Q: A phenylalanine sits on one strand of the target, with leucine, isoleucines and a lysine nearby. The protein is a T9SS type A sorting domain-containing protein from Flavobacterium, possibly just one domain of it, and the binder is an antibody Fv.

Target: MSFDVQVAIALSPNPSNGELIKINSNLELDVIELYAVNGQLVQKIEQPTRVGEVYELKNLEKGFYLAKITTGAQSVIKKIIVQ

Starting Fv: VH: EVQLVQSGAEVKKPGSSVKVSCKASGYKVSQGFLHWVRQAPGQSLEWIGYIFSPFDYTDYNQKFKNRATLTVDNPTNTAYMELSSLRSEDTAFYYCVNSNGESSYWGQGTLVTVSS VL: DIQLTQSPSTLSASVGDRVTITCRASESPGSDRKNDATWFQQKPGKAPKLLMYAADKLHSGVPSRFSGSGSGTEFTLTISSLQPDDFATYYCQQIEFFRLSFGQGTKVEVK

Folding the sequences together gives this model.
Amino acid sequence: MSFDVQVAIALSPNPSNGELIKINSNLELDVIELYAVNGQLVQKIEQPTRVGEVYELKNLEKGFYLAKITTGAQSVIKKIIVQ
Amino acid sequence: EVQLVQSGAEVKKPGSSVKVSCKASGYKVSQGFLHWVRQAPGQSLEWIGYIFSPFDYTDYNQKFKNRATLTVDNPTNTAYMELSSLRSEDTAFYYCVNSNGESSYWGQGTLVTVSS
Amino acid sequence: DIQLTQSPSTLSASVGDRVTITCRASESPGSDRKNDATWFQQKPGKAPKLLMYAADKLHSGVPSRFSGSGSGTEFTLTISSLQPDDFATYYCQQIEFFRLSFGQGTKVEVK
Repeated sequence: MSFDVQVAIALSPNPSNGELIKINSNLELDVIELYAVNGQLVQKIEQPTRVGEVYELKNLEKGFYLAKITTGAQSVIKKIIVQ
Repeated sequence: EVQLVQSGAEVKKPGSSVKVSCKASGYKVSQGFLHWVRQAPGQSLEWIGYIFSPFDYTDYNQKFKNRATLTVDNPTNTAYMELSSLRSEDTAFYYCVNSNGESSYWGQGTLVTVSS
Repeated sequence: DIQLTQSPSTLSASVGDRVTITCRASESPGSDRKNDATWFQQKPGKAPKLLMYAADKLHSGVPSRFSGSGSGTEFTLTISSLQPDDFATYYCQQIEFFRLSFGQGTKVEVK
């Protein structure tokens, strides 16, 4: 049976005003990488801190992002809208 | 000096597939977005999809989702677009495009002609 | 999905005329100015060339007779005094969440 990491990681709110985005997961996340429309890596959070099952992304500028979230050998891609 | 150089023109029969190459110089395809866009002769520009090569993430125009495949070969710095189940209405110029909203670099275009 | 509608589809003009092309989006891609309209010029047999970005910023080497304006859902491209080199097809583009959307194009041709 395959494990679907996409379902195990949820972001809210999305769209966001950028002040705080919560990443809900019971997985231990190793890296969170945010990429802007020009392909630049604008944030990389290694060994992110969680409280309970929640990780936090804070103070994002307006725009669109691809978030690569890595846990173990697996990665999931999430689209983020900040407006 | 970003440059995108595409493979040559192709003539295909309906029902076949085509694979167009796009070799980049002046930057690494592994580092960003590469789009594919087509234009039938005398017609408007039509977005096919993109590949974001840092982790091979693809997104497609719904019209092409089941027929187009975008890939990158990092050692050769070359992107590919494959379109299957070709029809006469797929006759178009196909372009690879590196675009970040402030700059836009286009390949020279590849004419794909689909005729019986 | 954003739908971009350009008007007019075809425009007949003479050298020296002021030309205005309009691009209307079905929805705004967001409030970020870098997602404002981009304009391309295309001549027969050639790939499109970048003309303007961020609605009102001229690409390097583009003559100052070209100008752009607008925000949100409506954008314009203006050629203040049309030159022989300006007879071409013009496309607007927006990027929404990394997807490209193009207008249908406006062909500017000799009257």

How does the Fv meet this surface?

A: Every structure and binding change here is a computational prediction, not an observation. Numbering is sequential along each chain; H: and L: mark heavy and light chain residues, and target residues have no prefix.

H:Phe33, H:Phe52, H:Phe55 and H:Tyr57 gather around Leu66, while L:Phe97 and L:Phe98 lie against Phe64. H:Asp59 forms a salt bridge with Lys79, which also has the positive L:Arg99 nearby. Each design is compared with the parent sequence, the best one so far.

Q: What comes of H:Tyr57 to Glu in CDR-H2, with L:Phe98 to Tyr in CDR-L3?

A: The design ranks lower. H:Tyr57 covers Leu66, Ile77 and Lys79 in the parent, and L:Phe98 meets Val37, Phe64, Tyr65 and Leu66. Both mutations add polarity to largely greasy contacts, but the new pose is too uncertain to interpret.

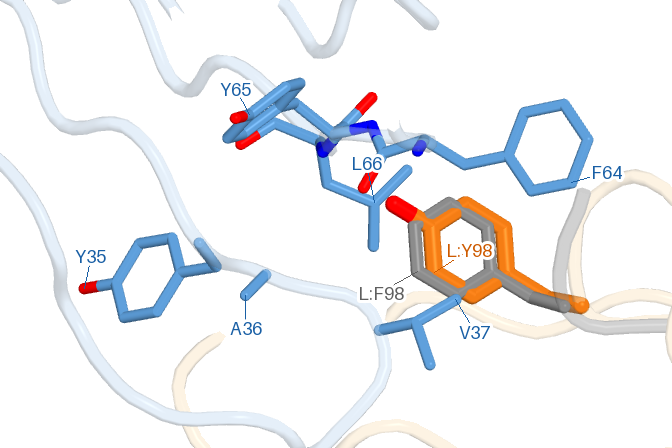
L:Phe98 to Tyr near Val37, Phe64 and Leu66, with the old side chain gray, the new one orange and target residues blue. In every panel, a dashed line is a polar contact in that particular model; some don't hold up in repeat predictions, and the text doesn't count them.

Q: And H:Phe55 to Ser in CDR-H2, with L:Asp32 to Thr in CDR-L1?

A: This is a poorer predicted binder. Serine probably cannot fill the phenylalanine's place against Tyr35, Leu66, Lys68 and Ile77, whereas L:Asp32 only grazes Lys62 and Gly63. With no reliable pose, the cause stays open.

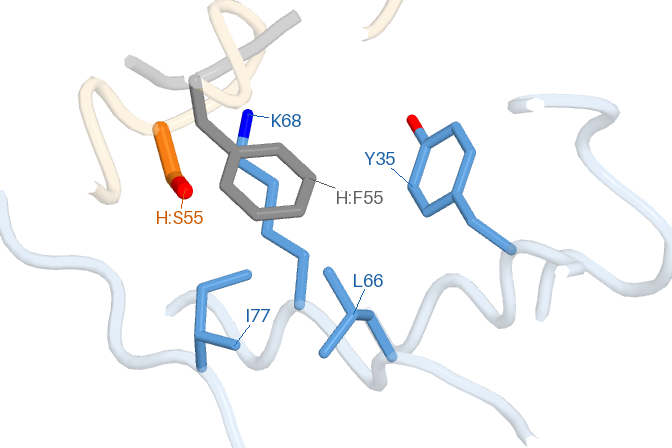
H:Phe55 to Ser beside Tyr35, Leu66, Lys68 and Ile77.

Q: What about H:Phe55 to Ile and L:Phe98 to Ile?

A: The pair is predicted to bind far more tightly and becomes the parent sequence. H:Ile55 keeps all four of the ring's partners. L:Ile98 retains Val37 and Leu66 but releases Phe64 and Tyr65. Around them, L:Phe97 gains Leu66, L:Lys34 replaces L:Asn35 against Phe64, and the H:Tyr57 contact with Lys79 and H:Asn100 contact with Asn38 lapse. Compact branched side chains may let the surfaces settle together, though the credit cannot be divided.

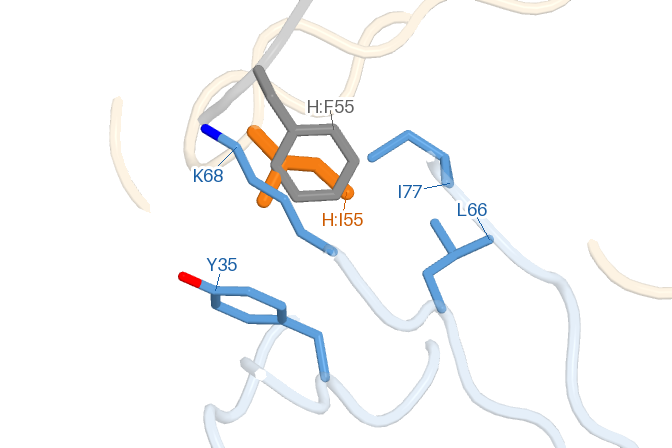
H:Phe55 to Ile among Tyr35, Leu66, Lys68 and Ile77.

Q: How does L:Asp32 to Val fare with L:Ile98 to Phe?

A: It underperforms in silico. The restored ring regains Phe64 and Tyr65, and L:Val32 meets Gln83 where the aspartate brushes Phe64 and Ile81. But the pose shifts: L:Phe97 leaves Leu66, L:Lys34 leaves Phe64, and L:Arg99 nears Lys79. A wider footprint for one residue may cost its neighbors their fit.

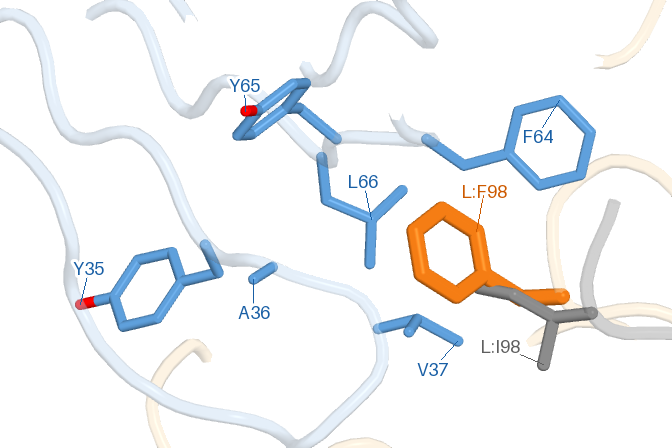
L:Ile98 to Phe near Val37, Phe64, Tyr65 and Leu66.

Q: Within CDR-L1, what of L:Ser31 to Glu and L:Asp36 to Tyr?

A: Predicted binding is weaker. The serine rests against Ile81, while the glutamate only skims Gln83. L:Tyr36 reaches Phe64 faintly from a position with no stable contact, and L:Lys34 loses Phe64. The loop seems to trade close contacts for glancing ones.

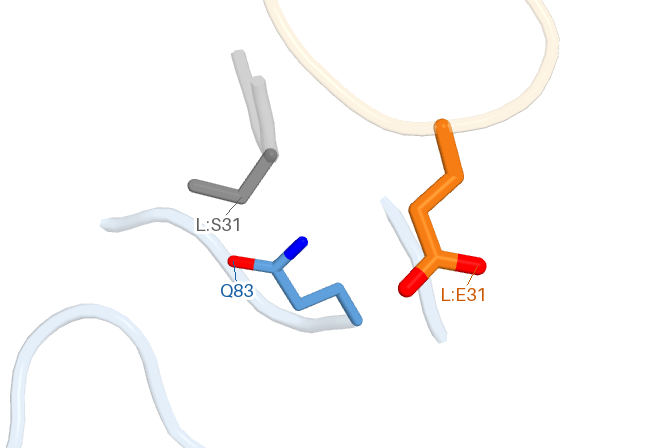
L:Ser31 to Glu near Gln83, with the old binder overlaid on the new pose.

Q: And L:Asp32 to Ser with L:Phe97 to Leu?

A: That design ranks far lower. L:Phe97 spans Phe64, Leu66, Lys79 and Ile81, but leucine holds only Phe64 and Ile81. L:Ile98 also slips from Leu66 to Phe64, and L:Ser32 just grazes Gln83. Hydrophobicity without the ring's breadth is probably insufficient here.

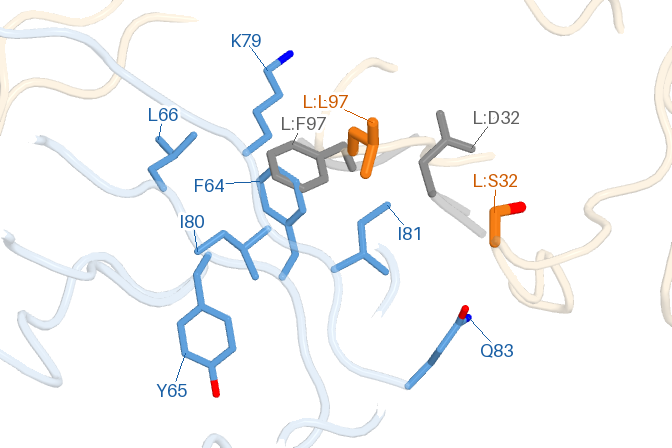
L:Phe97 to Leu and L:Asp32 to Ser near Phe64, Leu66, Ile81 and Gln83.

Q: What happens with H:Tyr57 to Asp and L:Phe97 to Tyr?

A: They make a poorer predicted binder. The short aspartate keeps Ile77 but loses Leu66. L:Tyr97 keeps Phe64 and Ile81 but loses Leu66 and Lys79, perhaps because its hydroxyl is awkward to bury. Both mutations uncover the same leucine, so either could be responsible.

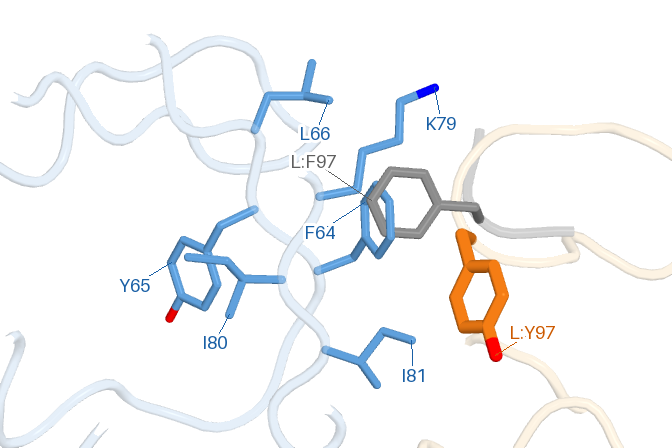
L:Phe97 to Tyr beside Phe64, Leu66, Lys79 and Ile81.

Q: How about H:Asp59 to Leu in CDR-H2, with L:Phe97 to Gly?

A: The Fv is predicted to bind much more weakly. Leucine cannot form the salt bridge and scarcely reaches Lys79. Glycine removes the ring, leaving faint contact with Val37 and Phe64. A charge pair and a hydrophobic anchor vanish together, and both losses plausibly matter.

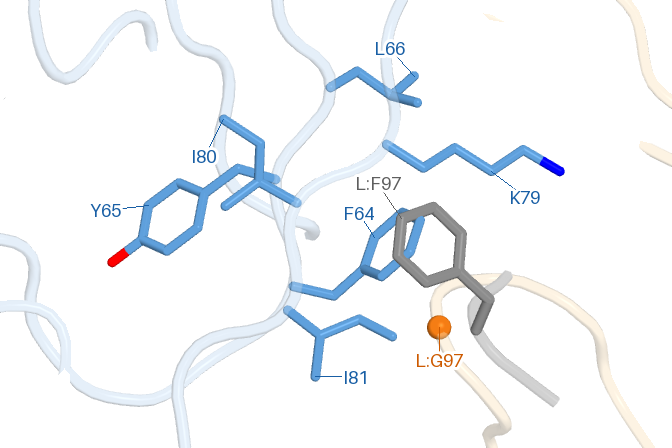
L:Phe97 to Gly near Phe64, Leu66, Lys79 and Ile81.

Q: What does L:Ile98 to Tyr do alone?

A: It underperforms by a wide margin in silico. Tyrosine keeps Val37 but swaps Leu66 for Phe64, and L:Lys34 loses Phe64. The spot between Val37 and Leu66 appears to suit a compact aliphatic group better than a long ring with a polar tip.

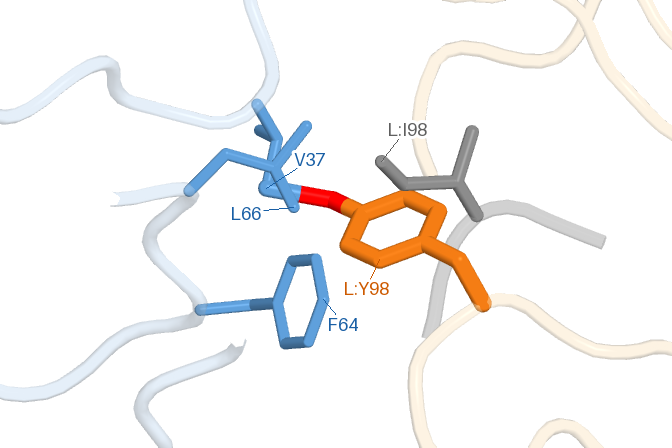
L:Ile98 to Tyr among Val37, Phe64 and Leu66.

Q: And H:Phe52 to Tyr in CDR-H2, with L:Phe97 to Tyr?

A: The ranking falls sharply. In the parent, H:Phe52 lies against Tyr35, Gly39 and Leu66, and L:Phe97 also meets Leu66. Two added hydroxyls might crowd these contacts or lack hydrogen-bond partners, but no dependable pose emerges to check that.

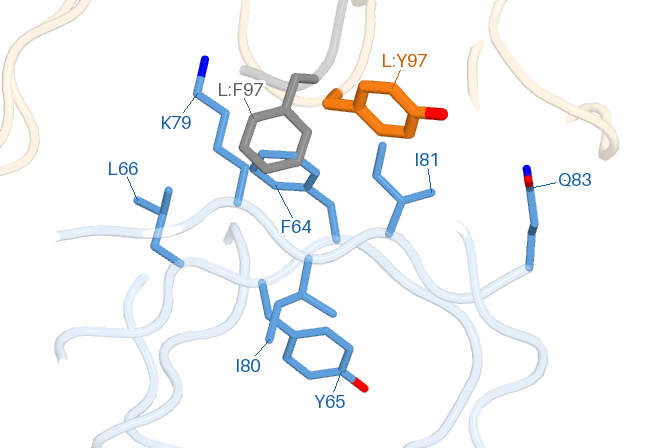
L:Phe97 to Tyr near Phe64, Leu66, Lys79 and Ile81.

Q: What about L:Asp32 to Val by itself?

A: It is a poorer predicted binder. Valine sits snugly against Phe64 and Ile81, which the aspartate only brushes. That looks like a good hydrophobic match, so the contacts do not explain the result.

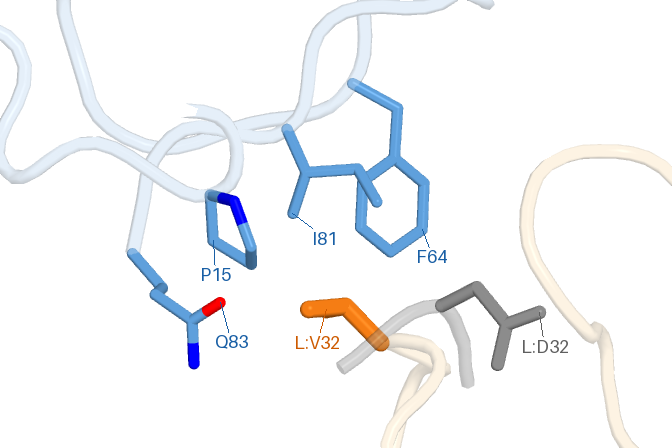
L:Asp32 to Val beside Phe64, Ile81 and Gln83.

Q: How do H:Tyr57 to Glu and L:Phe97 to Gly fare together?

A: They rank far below the parent. Glutamate makes only marginal contact with Leu66, Ile77 and Lys79, forming no salt bridge, and glycine again leaves little beyond a brush with Val37 and Phe64. L:Ile98 drifts from Val37 to Phe64. Stripping two rings from this hydrophobic face is the likely cost.

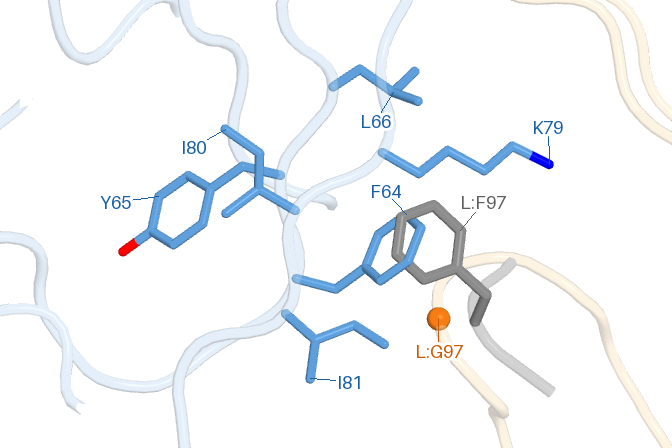
L:Phe97 to Gly beside Phe64, Leu66, Lys79 and Ile81.

Q: And H:Pro54 to Arg in CDR-H2, with L:Asp32 to Val?

A: This design outperforms the parent in silico, and both mutations carry forward. Arginine lies against Tyr35, as proline does, and L:Val32 again covers Phe64 and Ile81. Since the valine alone ranks lower, the gain points to the arginine, at least in this pairing. Its long, charged side chain may suit the aromatic ring, though that is an inference.

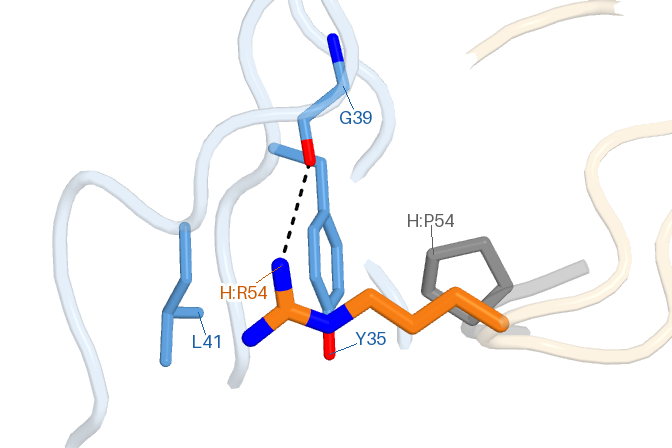
H:Pro54 to Arg near Tyr35, Gly39 and Leu41.

Q: What of L:Asp36 to Tyr, with L:Glu96 to Tyr in CDR-L3?

A: The combination is predicted to bind more weakly. Neither acidic residue has a lasting target contact in the parent. L:Tyr36 now meets Phe64, while L:Tyr96 finds no steady partner. L:Arg99 moves close to Lys79, but whether that repulsion matters is unclear.

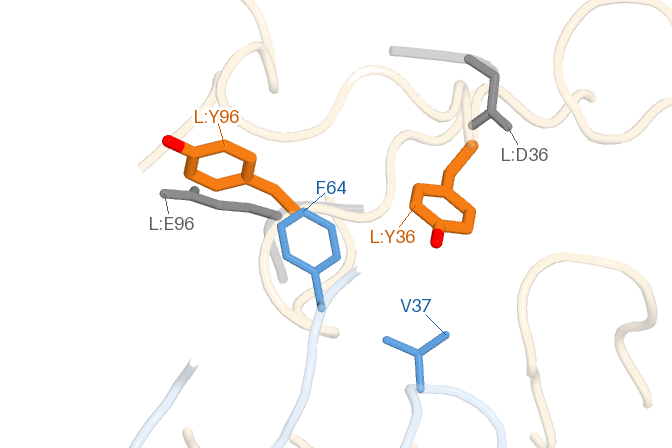
L:Asp36 to Tyr and L:Glu96 to Tyr near Val37 and Phe64, with the old binder overlaid on the new pose.

Q: And L:Glu96 to Tyr with L:Ile98 to Phe?

A: It ranks lower. L:Tyr96 reaches Phe64 this time, and L:Phe98 spreads beyond Val37 and Leu66 to Ala36, Phe64 and Tyr65. Meanwhile L:Phe97 loses Tyr65 and Leu66, and L:Arg99 approaches Lys79. As before, a ring at L:98 seems to displace its neighbor.

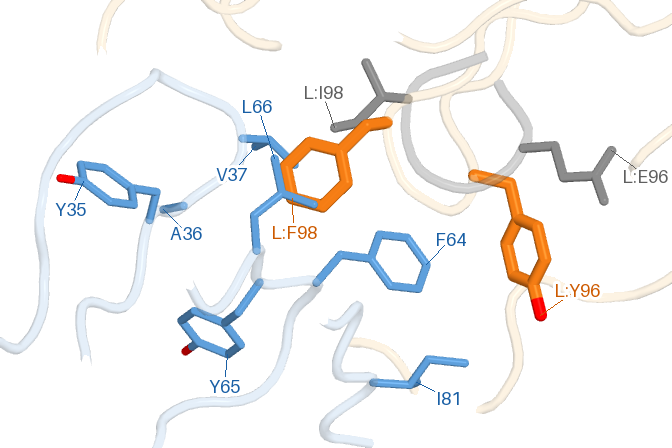
L:Ile98 to Phe and L:Glu96 to Tyr around Val37, Phe64, Tyr65 and Leu66.

Q: What does H:Gly32 to Lys do in CDR-H1?

A: The ranking is essentially unchanged, so the parent stays. Glycine hardly reaches Asn38, whereas lysine hydrogen-bonds to its backbone. Such a bond at the rim may only replace one with water.

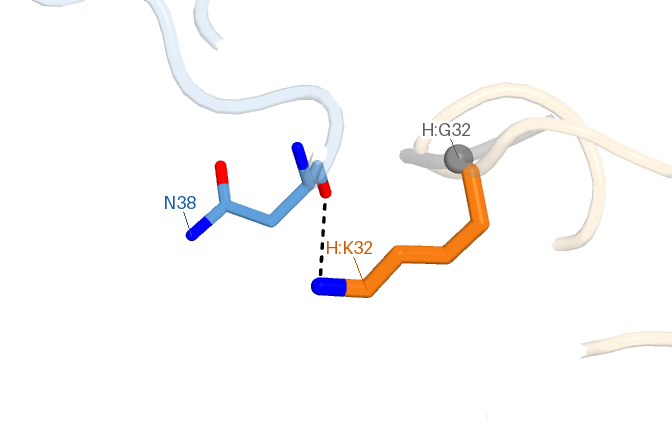
H:Gly32 to Lys beside Asn38.

Q: How does L:Glu96 to Tyr do on its own?

A: It is a better predicted binder and becomes the parent sequence. Unlike the glutamate, tyrosine settles against Phe64, while L:Phe97 adds Val37 and L:Val32 adds Gln83. The extra aromatic contact probably helps, even with L:Arg99 near Lys79. This also implicates L:Tyr36 and L:Phe98 in the two poorer pairings: the first may compete for Phe64, and the second may crowd L:Phe97.

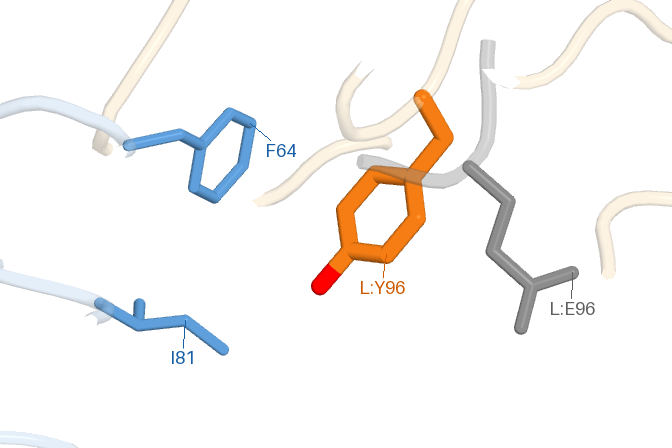
L:Glu96 to Tyr near Phe64 and Ile81.

Q: And H:Gly32 to Lys on this parent?

A: Predicted binding is about the same, and the mutation is not kept. Lysine again bonds to the Asn38 backbone, where glycine has no stable contact, but H:Arg54 loses a hydrogen bond it makes to the Gly39 backbone in this parent. One bond may simply offset the other.

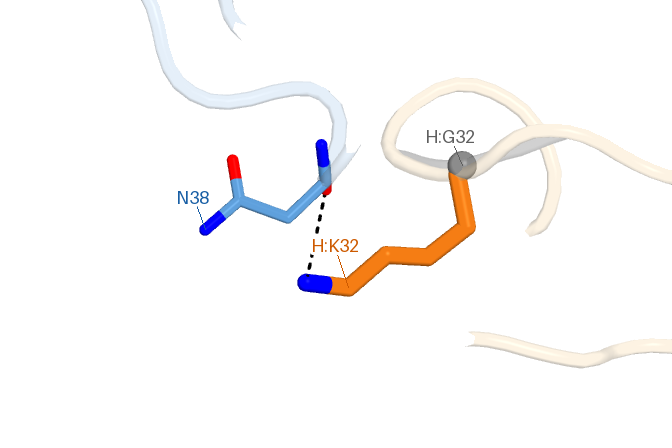
H:Gly32 to Lys next to Asn38.

Q: Which design comes out best overall?

A: The one carrying H:Pro54 to Arg, H:Phe55 to Ile, L:Asp32 to Val, L:Glu96 to Tyr and L:Phe98 to Ile. It ranks far above the start, and its interface is predicted with confidence.

Final Fv: VH: EVQLVQSGAEVKKPGSSVKVSCKASGYKVSQGFLHWVRQAPGQSLEWIGYIFSRIDYTDYNQKFKNRATLTVDNPTNTAYMELSSLRSEDTAFYYCVNSNGESSYWGQGTLVTVSS VL: DIQLTQSPSTLSASVGDRVTITCRASESPGSVRKNDATWFQQKPGKAPKLLMYAADKLHSGVPSRFSGSGSGTEFTLTISSLQPDDFATYYCQQIYFIRLSFGQGTKVEVK

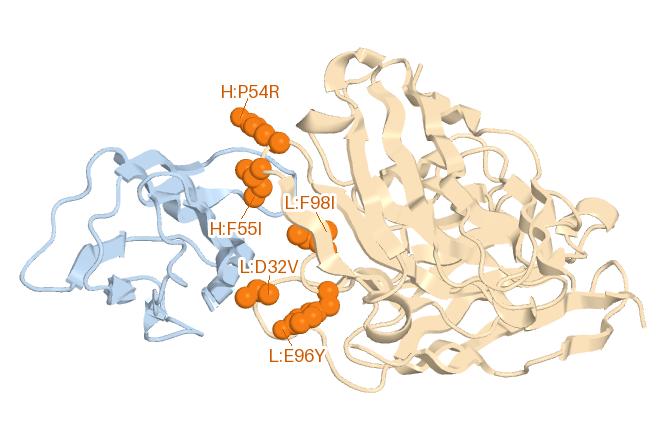
The whole final complex, with the target pale blue, the binder pale orange and the side chains that differ from the start as orange spheres.

Q: What does this target want from a binder?

A: The predictions favor close hydrophobic cover of Val37, Phe64, Leu66, Ile77 and Ile81. L:Phe97 is the centerpiece, and every design replacing it ranks lower, though always with a second mutation. Beside it, the predictions prefer compact isoleucine at L:98 and tyrosine at L:96 against Phe64.

On the heavy chain, the best design keeps rings at H:33, H:52 and H:57, with isoleucine at H:55 filling the space by Tyr35, Leu66 and Ile77. Its charged contacts are H:Arg54 along Tyr35 and H:Asp59 paired with Lys79. L:Val32 is carried along without evidence that it helps.

The predictions argue against rings at L:98 and tyrosine at L:36. Less directly, they disfavor shrinking L:Phe97 or adding a hydroxyl to it, acids at H:57 and serine at H:55. An extra hydrogen bond to Asn38 brings no predicted gain, and added contacts can come at the expense of L:Phe97's hold on Leu66.